Scientist: The target is the bacterial ribonuclease VapC: MRAVLDASALLALLLDEPGAQRVEEALAEGAAISAVNLAEALSKLAERGGDPKGVRDRLKREGILGEVLVVFPFTEEDALGVARLRPLTRSLGLSLGDRACLALAQRLNLPALTADASWGALSLGVAVEVVR

The starting binder is a nanobody, numbered sequentially along its chain: QVKLEESGGGLVQAGGSLRLSCAASGSTSRINLLGWFRQAPGKEREFVADILIRRGKAYYADSVKGRFTIYRDNYKNTVYLQMNSLKPEDTAVYYCNAFIIRGLIDYWGQGTQVTVSS

In silico complex, binder last:
Amino acid sequence: MRAVLDASALLALLLDEPGAQRVEEALAEGAAISAVNLAEALSKLAERGGDPKGVRDRLKREGILGEVLVVFPFTEEDALGVARLRPLTRSLGLSLGDRACLALAQRLNLPALTADASWGALSLGVAVEVVR
Amino acid sequence: QVKLEESGGGLVQAGGSLRLSCAASGSTSRINLLGWFRQAPGKEREFVADILIRRGKAYYADSVKGRFTIYRDNYKNTVYLQMNSLKPEDTAVYYCNAFIIRGLIDYWGQGTQVTVSS
């Protein structure tokens, strides 16, 4: 498994934004995403007038969701990880969703993959890769 | 660009059959799913069936499972929807849809009317 995606990385692929190819390459090697970050990405698509159920269903049919991109539930262990990350990430204003991605990446011992360049300033003991 | 040409719609008695076809042309190499949606008057467009172009696996809405079959002609970039045991509730405009995941791009055909009389 190559990396844990945040919502911005997944959206870069789905909206064909800068970084889309790097995300596609990471998916080809296998990736993970927290259900929280999947919810964020689908919510952004709904805000843009999209059809989140239709997108989810198509991604599952293509074998992306569930095979290439494994969705992890948000657990009590993740909640503790998110809490521990709050003081370490406060200066960057990372959301609960951002910390859910980082918490999952830490416990899976995988790099976090993001389209948000501000994550490049993090010094957490988990590798961060910015796709833009 | 992808262009979609539909055919095969018409008027049929309940219990009858129709076959729709959709030919995709243009820049078709990126298409992930090719299939059919339908829209009855006053209702939202709904998924009917689609097929993975590269792998040939078909997917169906629950309302049509066992009655409709989607299949492809790999050589012609054409998909067919065989509709059997048709009901008045199947009356709708049927739209061919091509979907590309990267960019969430939808292409739509012009629609073909299917009318099932009781």

All structures and effects on binding here are a model's informed guesses, not measurements.

Does R102E in the binder improve binding, or is it a liability?

Colleague: It's a major predicted liability. In CDR3, R102 forms salt bridges with target D16 and E24 and lies against L13, A20 and Q21. With glutamate, the binder has no reliable placement, plausibly because negative charges now face each other. The starting design remains our reference.

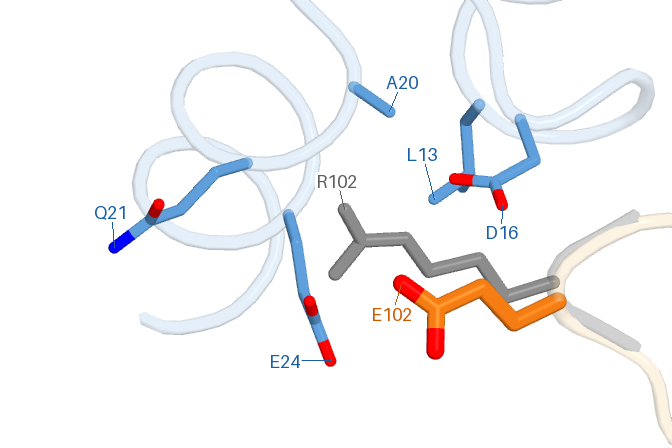
R102E beside target D16 and E24, with the old side chain gray, the new one orange and target residues blue. Dashes in these pictures mark polar contacts in a single prediction; the text goes by what most predictions agree on, which may be fewer bonds.

Scientist: If F99Q and G103H were made, would you call the result a stronger or weaker binder?

Colleague: Much weaker, by prediction. In the reference's CDR3, F99 rests against target R58, and G103 makes a backbone hydrogen bond with target L14. The variant cannot be placed confidently. Losing either the ring or glycine's flexibility could be responsible.

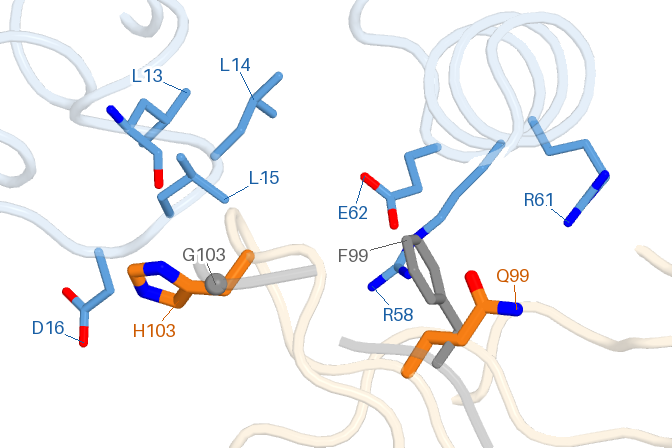
F99Q and G103H with target L14, D16 and R58.

Scientist: Assume N97D and F99Q are introduced. Is binding predicted to drop?

Colleague: Yes, sharply. Both original CDR3 residues meet target R58, N97 through a hydrogen bond. Aspartate could in principle pair with that arginine, yet no dependable complex emerges, and the mutations' effects can't be separated.

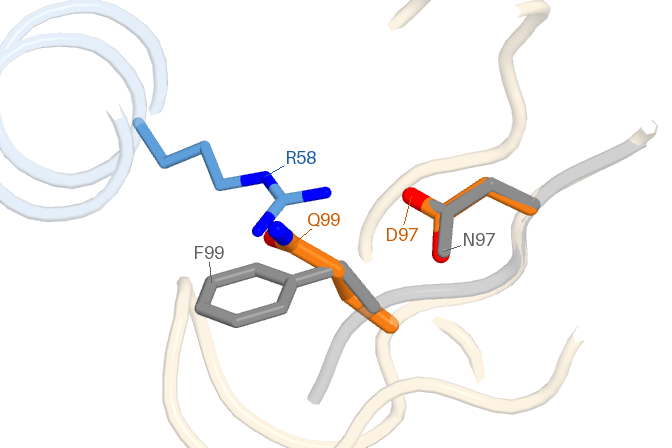
N97D and F99Q laid onto the reference pose beside target R58.

Scientist: Could F99T with R102Y give the binder a tighter hold?

Colleague: No, the predicted hold stays similar, though the binder sits differently. T99 has no consistent contact, while Y102 trades arginine's salt bridges for packing against target L13, E24, L27 and I64. That more hydrophobic contact may offset the losses. The reference stays.

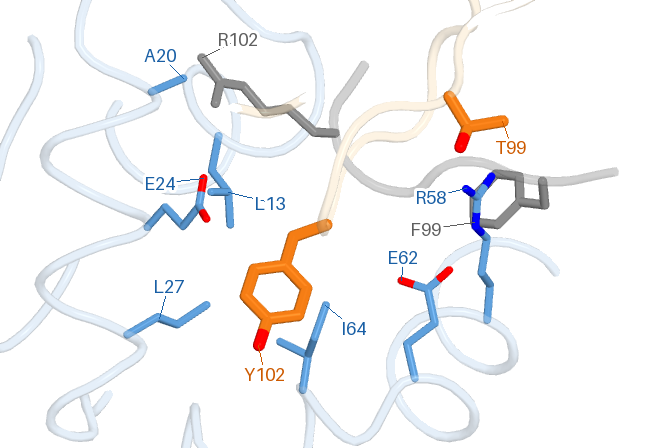
F99T and R102Y with target L13, E24, L27, R58 and I64.

Scientist: What is the expected outcome of L104A relative to the reference?

Colleague: Likely improved. This CDR3 position keeps its backbone hydrogen bond to target L14 but gives up leucine's packing against L14, L45 and V55. Those contacts don't explain the gain, though they suggest the bulk is dispensable. L104A joins the reference.

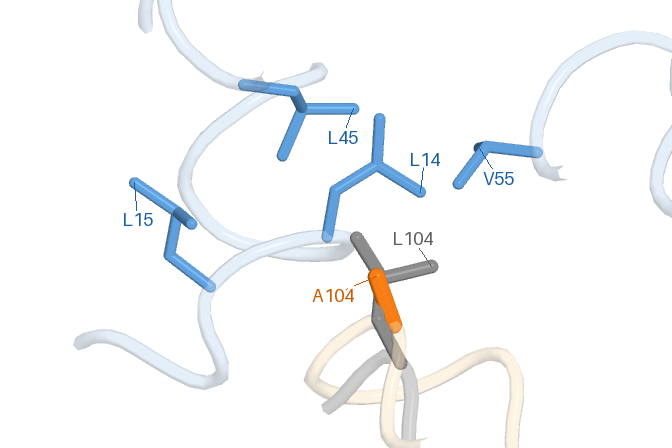
L104A with target L14, L45 and V55.

Scientist: Pick the word for binding with L52Y and F99Q: stronger or weaker?

Colleague: Weaker, by a wide predicted margin. L52 in CDR2 lies against target R61 and E62, and F99 now meets target V55 as well as R58. The variant's placement is uncertain. Tyrosine may crowd its site, or the missing phenylalanine may matter, but F99Q hasn't appeared alone.

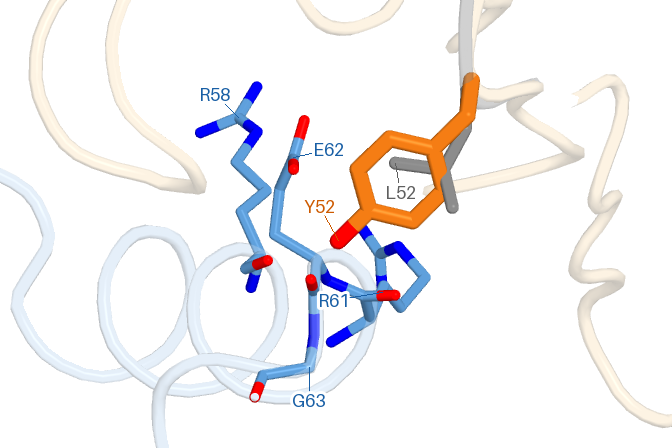
L52Y laid onto the reference pose near target R61 and E62.

Scientist: Does L34M with I101F help binding, or is it a liability?

Colleague: It's predicted to be a serious liability. L34 in CDR1 has no lasting target contact, whereas I101 in CDR3 nestles against target L59, E62 and I64. No convincing arrangement emerges for the variant. The ring may be too large, although methionine could also disturb the binder internally.

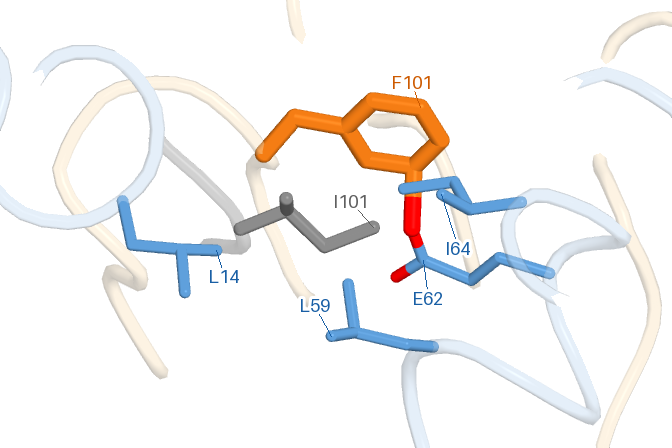
I101F among target L14, L59, E62 and I64.

Scientist: With Y59F and R102D, would you expect a stronger or weaker binder?

Colleague: I'd expect a far weaker one, with no trustworthy pose. Y59 in CDR2 lies against target R61 and hydrogen-bonds to its backbone; phenylalanine lacks the hydroxyl for that. Aspartate at 102 would bring negative charge toward target D16 and E24. Either could hurt, and R102E makes the charge a reasonable suspect.

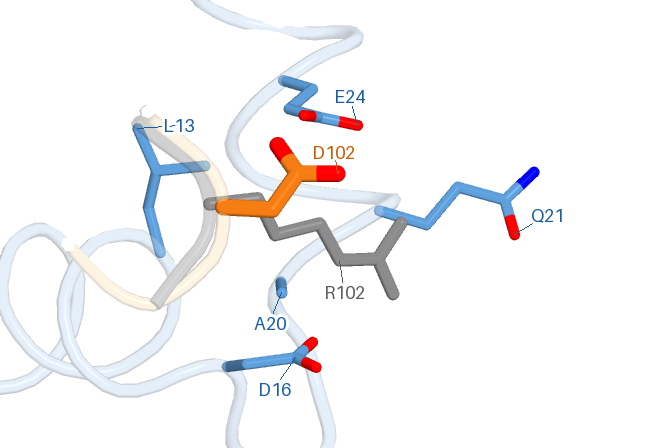
R102D laid onto the reference pose near target D16 and E24.

Scientist: Suppose N32S and L52T are introduced. Is binding predicted to drop?

Colleague: No, it's predicted to rise greatly. In CDR1, S32 loses asparagine's hydrogen bond to target E62 and only grazes it. T52 still meets E62 but leaves target R61. Meanwhile, CDR2 gains salt bridges, from R54 to target E62 and from R55 to target E67. Smaller side chains may let that loop settle against these acidic residues. Both mutations enter the reference.

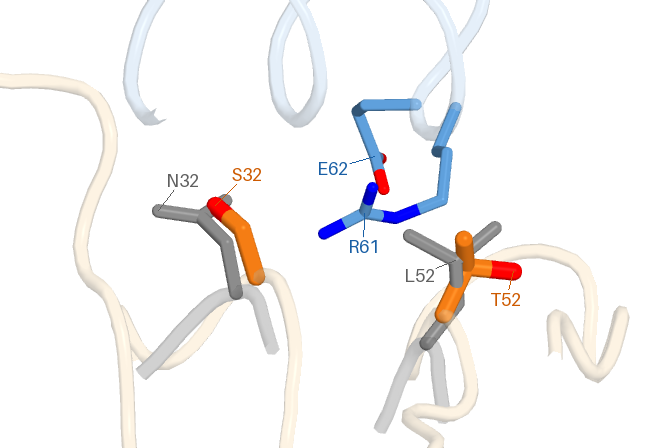
N32S and L52T beside target R61 and E62.

Scientist: Could S32N with I101V tighten the hold?

Colleague: Yes, the modelled hold is tighter. Restoring N32 recovers its hydrogen bond to target E62. V101 keeps target L59 and I64 and exchanges E62 for L13, a more hydrophobic setting that should suit valine. Binder T52 also loses its E62 contact. Either mutation could supply the gain, and both are kept.

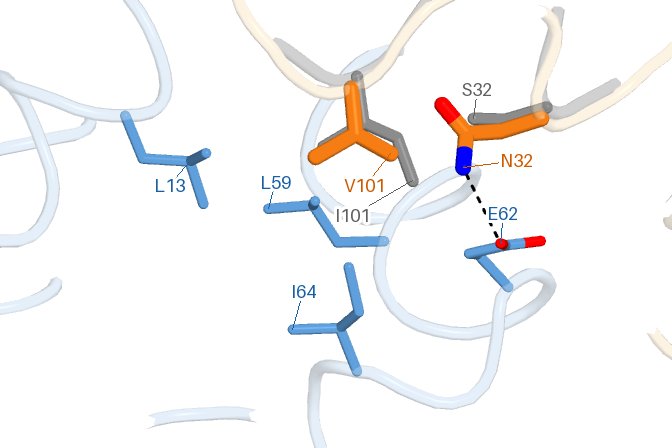
S32N and I101V with target L13, L59, E62 and I64.

Scientist: How is G103K expected to compare with the reference?

Colleague: Binding is likely impaired. In the reference, G103 now makes its backbone hydrogen bond with target L13. Lysine loses that bond and leans on target D16 without a salt bridge. Binder F99 and A104 gain packing against target V55 and L14, respectively, apparently too little to compensate.

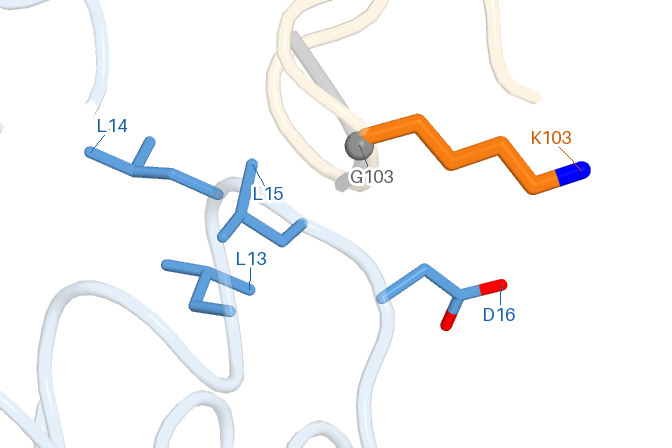
G103K beside target L13, L14 and D16.

Scientist: Which word fits binding with N32T and G103N: stronger or weaker?

Colleague: Far weaker, in the prediction. The original residues hydrogen-bond to target E62 and L13, respectively, and the variant has no well-defined placement. Glycine may allow a backbone shape that its replacements favor less, but threonine could contribute too.

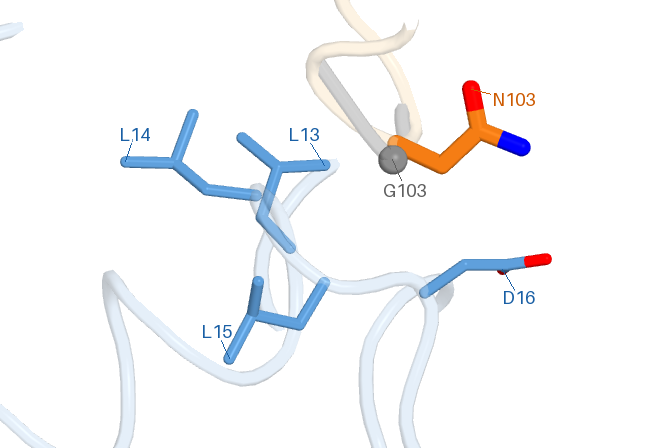
G103N beside target L13, L14 and D16.

Scientist: Are N32R and R55N together an improvement or a liability?

Colleague: A large predicted liability. R32 gains a salt bridge to target E62, but N55 loses both the bridge to target E67 and a hydrogen bond to the backbone of target R61. The new pairing may not repay those losses, or arginine's bulk at 32 may itself be costly.

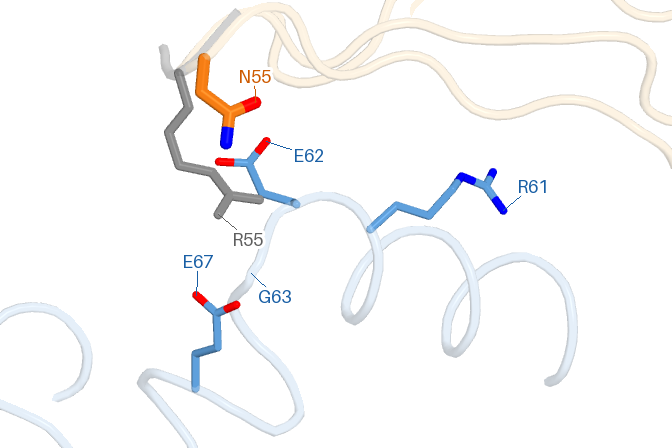
R55N with target R61, E62 and E67.

Scientist: If R102K and G103Y were made, would the binder be stronger or weaker?

Colleague: Much weaker, as computed, with no reliable pose. R102 bridges target D16 and E24 and hydrogen-bonds to Q21, while G103 bonds to the target backbone. Lysine keeps the charge but lacks arginine's branched hydrogen-bonding group, and tyrosine may distort the loop. Their effects remain entangled.

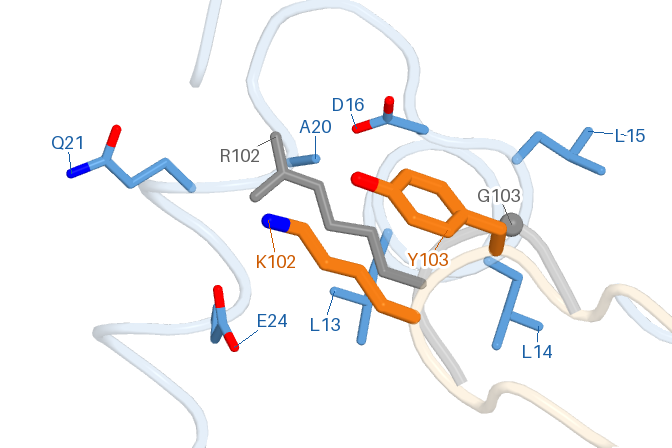
R102K and G103Y with target L13, D16, Q21 and E24.

Scientist: Assume R54K is introduced. Is binding predicted to drop?

Colleague: No, it's predicted to stay level. R54 forms a salt bridge with target E62 and a hydrogen bond to its backbone, while K54 makes no persistent contact. Those interactions therefore seem dispensable, at least when the charge remains. The reference keeps R54.

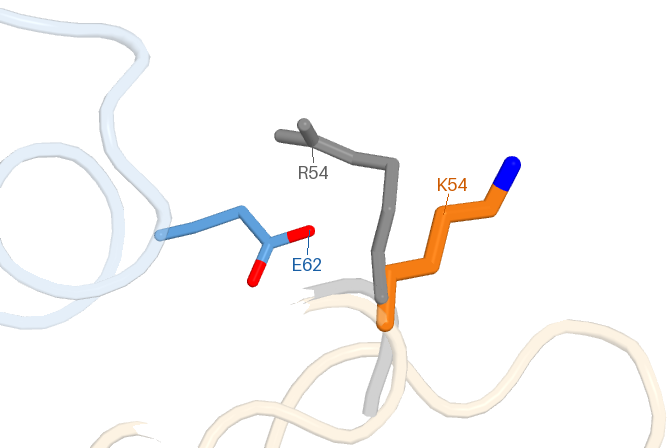
R54K beside target E62.

Scientist: Which design comes out best overall?

Colleague: The one carrying L52T, I101V and L104A, with N32 restored. It has a confidently modelled interface and is predicted to bind far better than the start: QVKLEESGGGLVQAGGSLRLSCAASGSTSRINLLGWFRQAPGKEREFVADITIRRGKAYYADSVKGRFTIYRDNYKNTVYLQMNSLKPEDTAVYYCNAFIVRGAIDYWGQGTQVTVSS

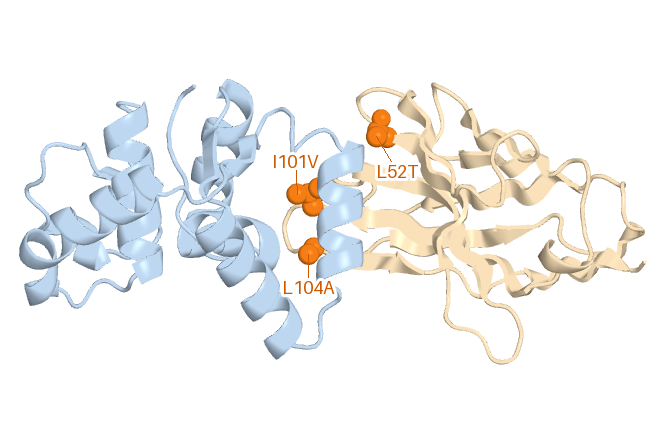
The final complex, with the target pale blue, the binder pale orange and side chains that differ from the start as orange spheres.

Scientist: What does this target want from a binder?

Colleague: The predictions favor complementary charges: binder R102 facing target D16 and E24, R55 facing E67, and binder D50 and D106 facing target R61 and R58, respectively. Binder F47 and Y59 also surround R61, while L33, N97 and F99 meet R58, and N32 hydrogen-bonds to target E62. Most of these roles rest on modelled contacts rather than isolated mutations.

They also favor compact binder residues: threonine at 52, valine at 101 against the target's hydrophobic patch, and glycine and alanine at 103 and 104, bonding to the backbone of target L13 and L14. They disfavor acidic residues at 102 and replacing G103. Glutamine at 99 and aromatic rings at 52 or 101 look risky too, though each appears only alongside another mutation.